The target was an S26 family signal peptidase from Ferrimicrobium sp., or possibly one domain of it. Its modelled site was a surface made largely of loops, with short stretches of strand and helix, and the binder was a nanobody (VHH).

Target sequence: MRRRARLALSLPSLVMASGALAWAMVQRYEVVGDSMCPTLTHGDRLLVLKWRWVPVGRILVLQDSHSDDPFIKRLVRRSHSSIWVEGDNSLGSTDSRQLGWFSNKSVVGWAIYRYYPSSRAGSLIGE

Starting nanobody sequence: EVQLVESGGGLVQPGGSLRLSCTASGMTYKINSMGWYRQAPGNQRELAATITSSGDTEYADSVKGRFTISRDKNTVYLQMNSLKPEDTAVYYCHLALIDDDDGVDRYWGQGTQVTVSS

Structure prediction before any mutation:
């Protein structure tokens, strides 16, 4: 038998597969605490793009192997694979100012959109 | 077992200089960064200076121009010039290692007292 099975994807299947893949790259997070006030407020719900190379100046989500919970900070500076992160609320944030450098491997993703509450919903990309 | 050996603290008059050193040993992972944090009585521990494995530095605003951090392999140095009474604190060596998971292992020295007083 010389015939090979060919998988032909229809245009609707390609569109659905592309949409499912894009949605798999995005995850929801809820803001806990005040470290990013006033930019983010406790209870804000965010869409996070799962991409480790977040641009400097942007809001990222971190998960350190020594932390039980992920946390949200601003990327202030990168030195190769080392990152310096700070909360926008300096008085209410425990961050690189106390802990020093983090690894870029700790980055979960880039917070790109606040979807809740509806009164403050909007893009975070420029933030 | 990771160990940090600090030295170079002491008592000095205002305007004087001290040089702190810290040697790290027992690491099984690569160094992410080394540095110095300080804690005055009644205050939180705060950054003084840090240096990454690639040589990039970060200083607290209060010490810029007066302190210089440098690293030679597993030893970090802090040259402290033009010392002020406000620099009086316990200085802790800080070591960050890149672990094989997604994080950074952090280690602190026992601390060395720096006292700036006339």
């Amino acid at each position: 038998m010389r015939r090979r099975a060919r998988l032909a994807l229809s245009l609707p299947s390609l569109v659905m597969a592309s949409g499912a893949l894009a949605w798999a790259m995005v995850q929801r997070y809820e803001v806990v605490g005040d470290s990013m006030c006033p930019t983010l407020t406790h209870g804000d719900r965010l869409l996070v793009l799962k991409w480790r190379w977040v641009p400097v100046g942007r809001i990222l989500v971190l998960q350190d192997s020594h932390s039980d919970d992920p946390f949200i900070k601003r990327l202030v500076r990168r030195s190769h694979s080392s990152i310096w992160v700070e909360g926008d609320n300096s008085l209410g944030s425990t961050d690189s100012r106390q802990l020093g450098w983090f690894s870029n491997k700790s980055v979960v993703g880039w917070a790109i959109y606040r979807y809740y509450p509806s009164s403050r919903a909007g893009s975070l990309i420029g933030e | 077992e990771v160990q940090l050996v600090e030295s170079g603290g002491g008592l000095v008059q205002p305007g004087g200089s001290l040089r702190l050193s810290c040697t790290a040993s027992g690491m099984t992972y690569k160094i992410n960064s080394m540095g110095w944090y300080r804690q005055a009585p009644g205050n939180q521990r705060e950054l003084a200076a840090t240096i990454t494995s690639s040589g990039d530095t970060e200083y607290a605003d209060s010490v810029k121009g007066r302190f210089t951090i440098s690293r030679d392999k597993n030893t970090v140095y802090l040259q402290m010039n033009s010392l002020k009474p406000e620099d009086t604190a316990v200085y802790y060596c800080h070591l960050a290692l890149i672990d094989d998971d997604d994080g950074v292992d952090r280690y602190w020295g026992q601390g060395t007292q720096v006292t700036v007083s006339s």

Residues were numbered sequentially along each chain, not by an antibody scheme. The site comprised target Asp64 to His66, Arg77 to Ser82, Trp84, Ser96 to Ser103, and Lys105. All structures and outcomes were computed rather than measured, with each substitution judged from the predicted interface. Each design was made from the incumbent, the best sequence up to that point.

## Design 1

Asn32Leu in CDR1 was paired with Val104Thr in CDR3. Asn32 had hydrogen-bonded to target Ser82, and Val104 had rested against target Phe102 and Ser103. The pair was computed to be favorable, and the design became the incumbent. Leu32 lay against target Ser82, Trp101, Phe102 and Ser103. Thr104 bonded to the target Ser103 backbone and, through its own backbone, to target Asp64, which lost its salt bridge with binder Arg106. Leucine plausibly suited the aromatic patch, although neither substitution was isolated.

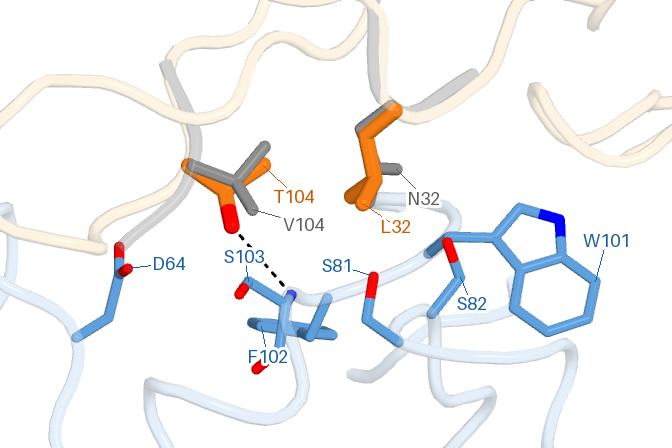
Val104Thr and Asn32Leu, with old side chains gray, new ones orange, and target residues including Asp64, Trp101, Phe102 and Ser103 blue. These views use one predicted model apiece and draw its polar contacts as dashes; the discussion ignores those that don't recur across predictions.

## Design 2

Ser54Ala, Asp99Glu, Asp101Tyr and Arg106Gly were combined. Ser54 had hydrogen-bonded to target Ser79 and His80, and Asp99 to target His66, while Asp101 had grazed target Ser65. Arg106 had bonded to the backbone of target Leu99 and Trp101 and leaned on Leu99 and Phe102. The result was computed to be strongly unfavorable. Gly106 and Tyr101 made no stable contact, Ala54 lost the serine's hydrogen bonds, and the Glu99 backbone bonded to target Lys105. Removing the well-connected arginine was a likely contributor.

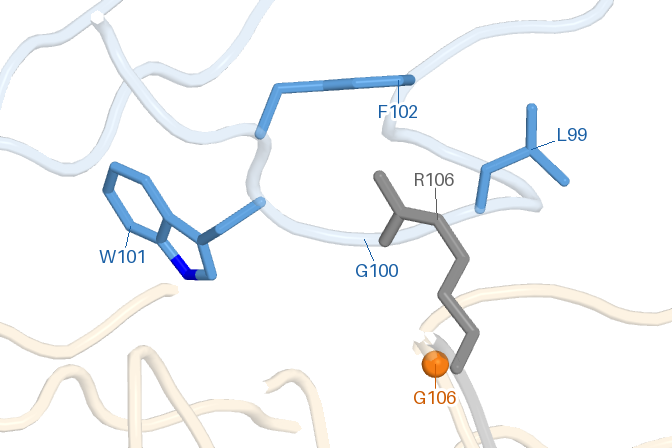
Arg106Gly beside target Leu99, Gly100, Trp101 and Phe102.

## Design 3

The substitutions were Thr52Ser and Gly103Tyr. Thr52 had hydrogen-bonded to target Ser79 and contacted Trp101, whereas Gly103 had scarcely reached target Asp64 and Ser65. This design was computed to be unfavorable. Ser52 kept both partners and Tyr103 settled against target Asp64 and Ser65, but binder Thr50, Ser54 and Thr104 lost hydrogen bonds. Those losses may have outweighed the restored salt bridge from binder Arg106.

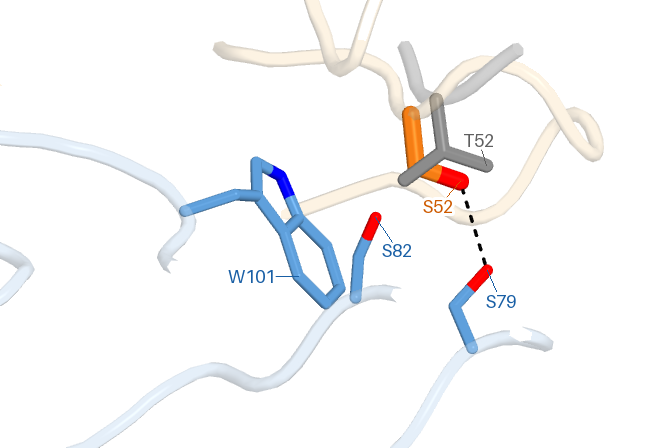
Thr52Ser with target Ser79, Ser82 and Trp101.

## Design 4

Glu58Met replaced a CDR2 residue that had formed a salt bridge with target Arg77 and rested on Trp84. Computed to be favorable, it was carried forward. Met58 packed against target Arg77, Trp84 and Trp101, and the binder Thr57 backbone gained a hydrogen bond to that arginine. A flexible nonpolar chain apparently matched the tryptophans better than a carboxylate, which is costly to withdraw from water.

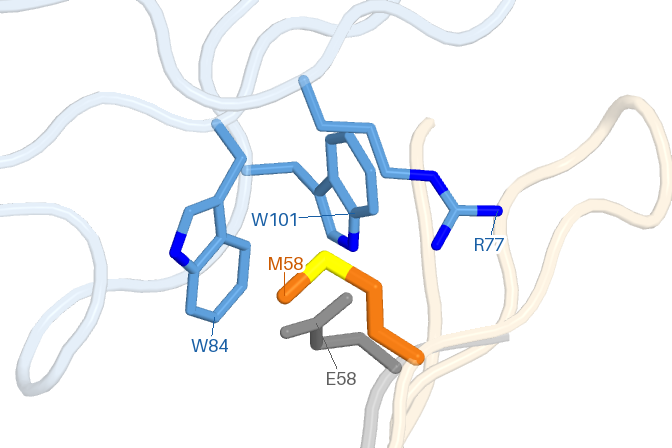
Glu58Met with target Arg77, Trp84 and Trp101.

## Design 5

Ile98Leu altered a CDR3 residue that had only brushed target Ser81 and Ser103. It was computed to be roughly neutral, and the incumbent stood. Leu98 remained peripheral, near target Ser103 and Lys105. Binder Leu32 lost much of its packing, for no evident cost.

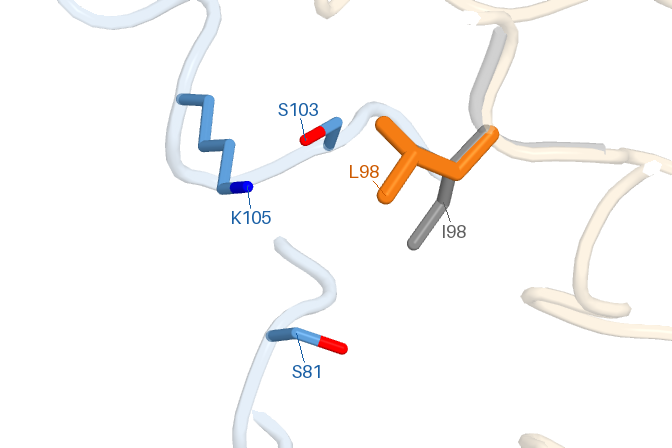
Ile98Leu near target Ser81, Ser103 and Lys105.

## Design 6

This design carried Leu32Gln, Ser33Val, Thr50Leu and Asp101Glu. Leu32, Ser33 and Thr50 had all contacted target Trp101, with Thr50 also hydrogen-bonding to it, and Asp101 had skimmed target Ser65. The set was computed to be strongly unfavorable. The nanobody could not be placed reliably, so no new contacts could be assigned. Disturbing several neighbors of target Trp101 at once was a possible cause.

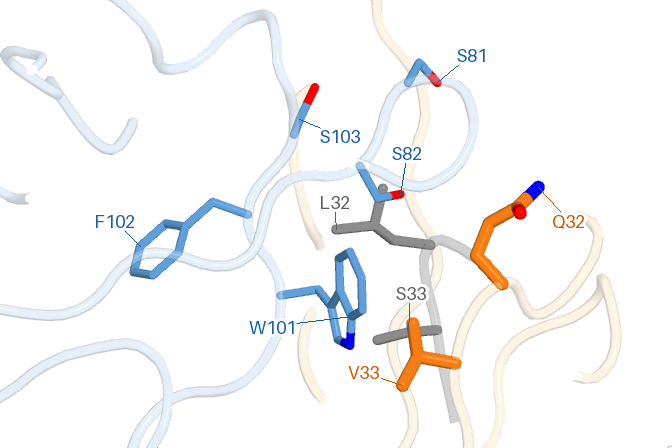
Leu32Gln and Ser33Val with target Ser82, Trp101, Phe102 and Ser103.

## Design 7

Leu32Lys accompanied Asp102Glu, Gly103Ser and Asp105Phe. Leu32 had covered the target's aromatic patch, Asp102 had contacted target Lys105, Gly103 had been marginal, and Asp105 had hydrogen-bonded to target His66. Together they were computed to be highly unfavorable. Lys32, Glu102 and Ser103 of the binder hydrogen-bonded to target Ser82, Ser103 and Ser65, respectively, while Phe105 merely rested on target His66. The added bonds may not have repaid placing a charge against target Trp101 and Phe102.

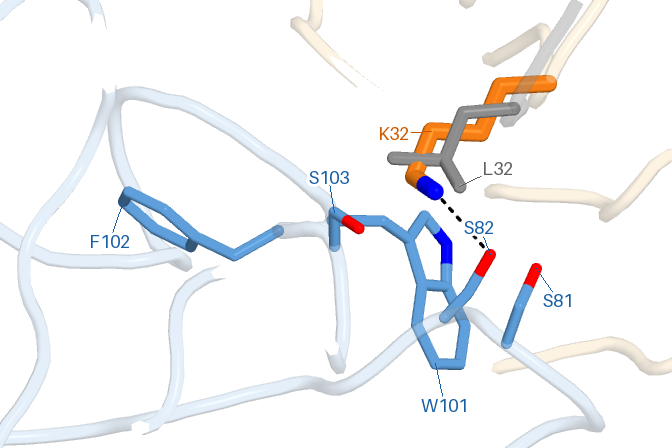
Leu32Lys with target Ser82, Trp101 and Phe102.

## Design 8

CDR3 received Asp99Leu, Asp102Tyr, Asp105Ser and Arg106Asn. Asp99 had grazed target Ser65 and His66, Asp102 had met target Lys105, Asp105 had bonded to target His66, and Arg106 had held the target backbone at Leu99 and Trp101. The combination was computed to be unfavorable by a wide margin. Asn106 bonded to target His66 instead, and the other new residues made little or no contact. Asparagine was probably too short to replace arginine, though removing three negative charges could also have mattered.

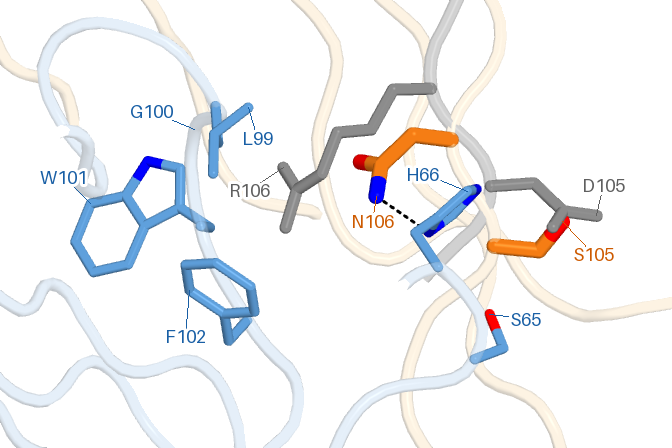
Arg106Asn and Asp105Ser with target Ser65, His66 and Leu99 to Phe102.

## Design 9

Thr52Asn was tested with Ile98Leu. Thr52 had engaged target Ser79 and Trp101, and Ile98 had lain at the edge of the interface. The effect was computed to be negligible, and neither was retained. Asn52 added a hydrogen bond to target Ser82, and binder Ser53 gained one to target Ser81. These gains were perhaps offset as binder Leu32 and Thr104 lost contacts with target Ser103.

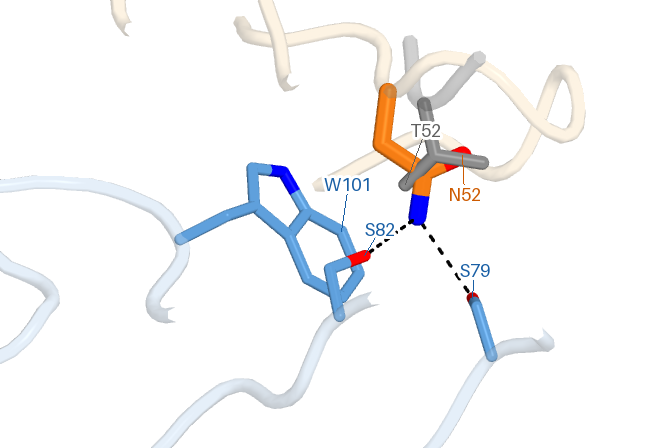
Thr52Asn with target Ser79, Ser82 and Trp101.

## Design 10

Met58Asp and Ala96Leu came next. Met58 had spanned target Arg77, Trp84 and Trp101, the last of which Ala96 had only just reached. The pair was computed to be strongly unfavorable. Asp58 formed a salt bridge with target Arg77 but left both tryptophans. Leu96 met target Gly100 and Trp101, while binder Leu32 lost its aromatic contacts. As in design 4, packing seemed worth more than charge pairing at position 58, although crowding by Leu96 may have contributed.

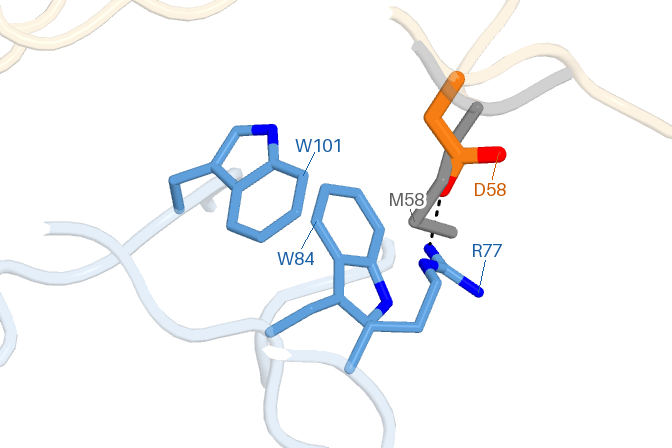
Met58Asp with target Arg77, Trp84 and Trp101.

## Design 11

Thr104Trp alone replaced a residue that had hydrogen-bonded to the target Ser103 backbone. It was computed to be unfavorable. Trp104 lay against target His66 instead, and binder Arg106 lost its bond to the target Trp101 backbone. The indole was probably too bulky to sit where threonine had.

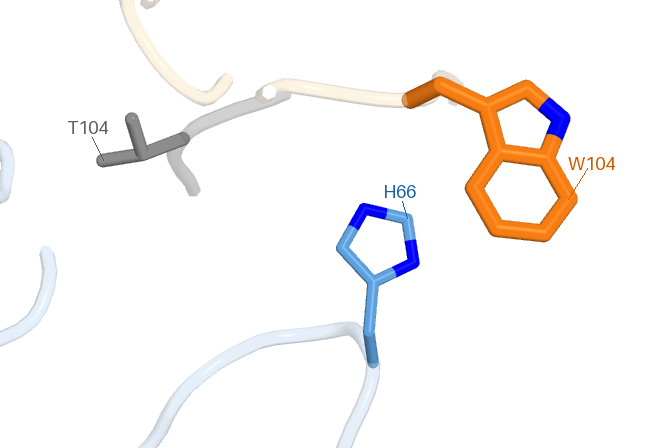
Thr104Trp near target His66, with the old binder superposed on the new pose.

## Design 12

Leu32Asn, Met58His, Ile98Phe and Thr104Ser were introduced together. Leu32 and Met58 had covered the target's aromatic residues, Ile98 had been peripheral, and Thr104 had bonded to the target Ser103 backbone. The outcome was computed to be highly unfavorable, and no dependable arrangement of the complex emerged. Losing both nonpolar side chains at positions 32 and 58 was a plausible but unconfirmed explanation.

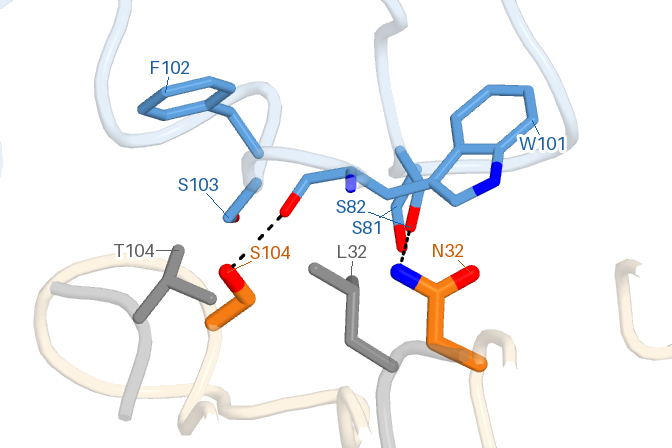
Leu32Asn and Thr104Ser with target Ser82, Trp101, Phe102 and Ser103.

## Design 13

This design combined Thr28Ile, Thr52Asn, Ser54Asp and Gly103Val. Thr52 and Ser54 had both hydrogen-bonded to target Ser79 and had contacted target Trp101 and His80, respectively. Thr28 had made no lasting contact and Gly103 very little. The set was computed to be favorable and gave the new incumbent. Asp54 bonded to target Ser81 and the backbone of His80 and Ser81, and binder Ser53 also bonded to that serine. Asn52 kept threonine's partners, while Ile28 and Val103 contributed little directly. The richer polar network around CDR2 was the likeliest reason, although no substitution was isolated.

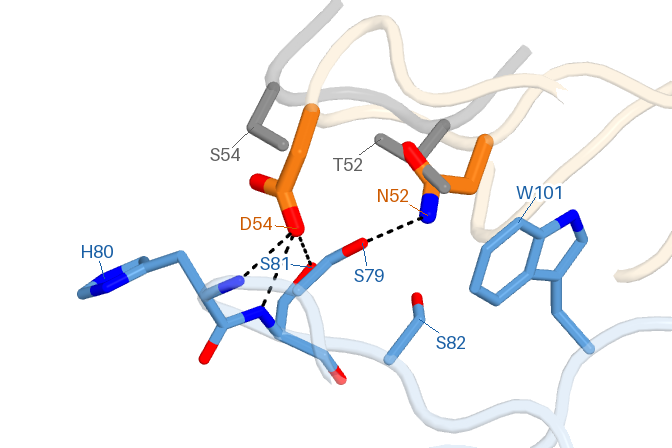
Ser54Asp and Thr52Asn with target Ser79 to Ser82 and Trp101.

## Design 14

The substitutions were Leu32Asp, Ser33Asn, Val103Ile and Thr104Glu. Leu32 had lain against target Phe102 and Ser103, and Ser33 against target Trp101. Val103 had brushed target Ser65, to which the Thr104 backbone had bonded. This design was computed to be strongly unfavorable. Asn33 and Ile103 kept the same neighbors, but Asp32 only grazed target Trp101, and Glu104 approached target Asp64, whose salt bridge with binder Arg106, present in the incumbent, disappeared. Lost packing and charge repulsion probably both contributed.

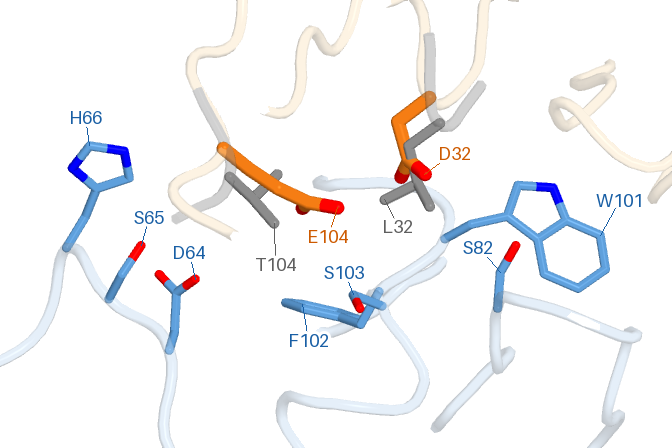
Thr104Glu and Leu32Asp with target Asp64 to His66 and Trp101 to Ser103.

## Design 15

Lys30Glu reversed the charge of a CDR1 residue that had no persistent target contact. It was computed to be essentially neutral and was not adopted. Glu30 likewise stayed clear of the target, which probably explained the indifference, although binder Ser53 lost its bond to target Ser81.

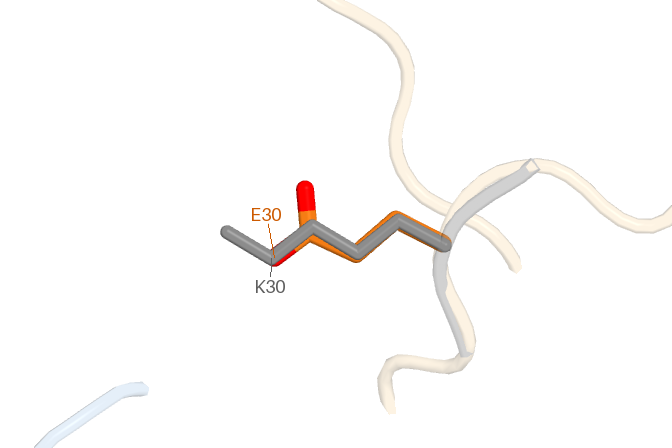
Lys30Glu, with no target residue near enough to be drawn.

## Design 16

Arg106His replaced a side chain that had formed a salt bridge with target Asp64, packed against target Leu99 and bonded to its backbone. The substitution was computed to be unfavorable. His106 hardly reached target Leu99, and binder Thr104 lost its backbone bond to target Ser65. The shorter, mostly uncharged histidine apparently could not supply arginine's reach and hydrogen bonding.

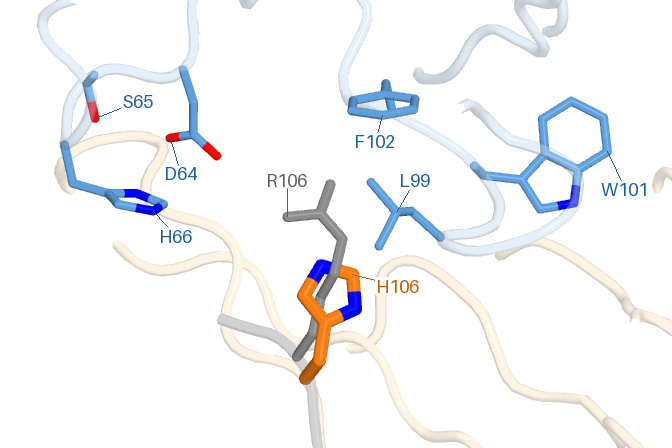
Arg106His with target Asp64, Ser65, His66 and Leu99.

## The final design

Design 13 was the best overall. It carried Thr28Ile, Asn32Leu, Thr52Asn, Ser54Asp, Glu58Met, Gly103Val and Val104Thr, and it was computed to be far more favorable than the start, with a confidently predicted interface.

Final nanobody sequence: EVQLVESGGGLVQPGGSLRLSCTASGMIYKILSMGWYRQAPGNQRELAATINSDGDTMYADSVKGRFTISRDKNTVYLQMNSLKPEDTAVYYCHLALIDDDDVTDRYWGQGTQVTVSS

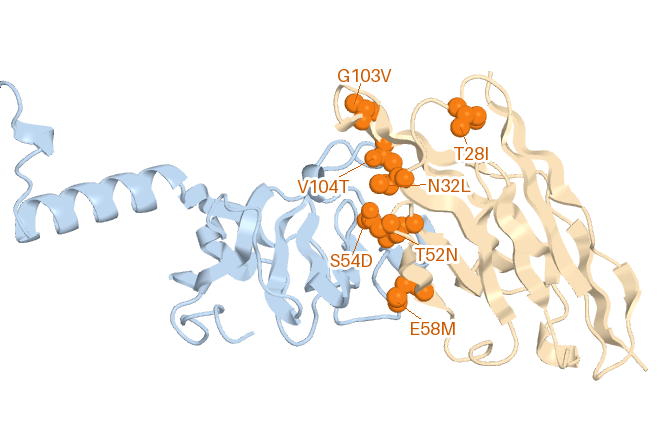
The final complex, with the target pale blue, the binder pale orange and side chains differing from the start as orange spheres.

Overall, the predictions favored nonpolar cover for target Trp84, Trp101 and Phe102, supplied by methionine at binder position 58 and, on less direct evidence, leucine at 32. Binder Ser33, Leu47 and Thr50 completed that surface, and framework Tyr37, never varied, bonded to the nearby target backbone. Opposite target Ser79 to Ser81, the favored design offered short hydrogen-bonding side chains in Asn52, Ser53, Asp54 and Asp56. In CDR3, the predictions preferred arginine at 106, long enough to reach the target Leu99 backbone, and a compact residue such as threonine at 104. Binder positions 30 and 98 tolerated the single changes tried.

The predictions disfavored designs with polar or charged residues at binder position 32 or 58, even when these made a hydrogen bond or salt bridge. They also argued against a shorter residue at 106, a bulky one at 104, an acidic one there beside target Asp64, and simultaneous enlargement of the small binder residues lining target Trp101.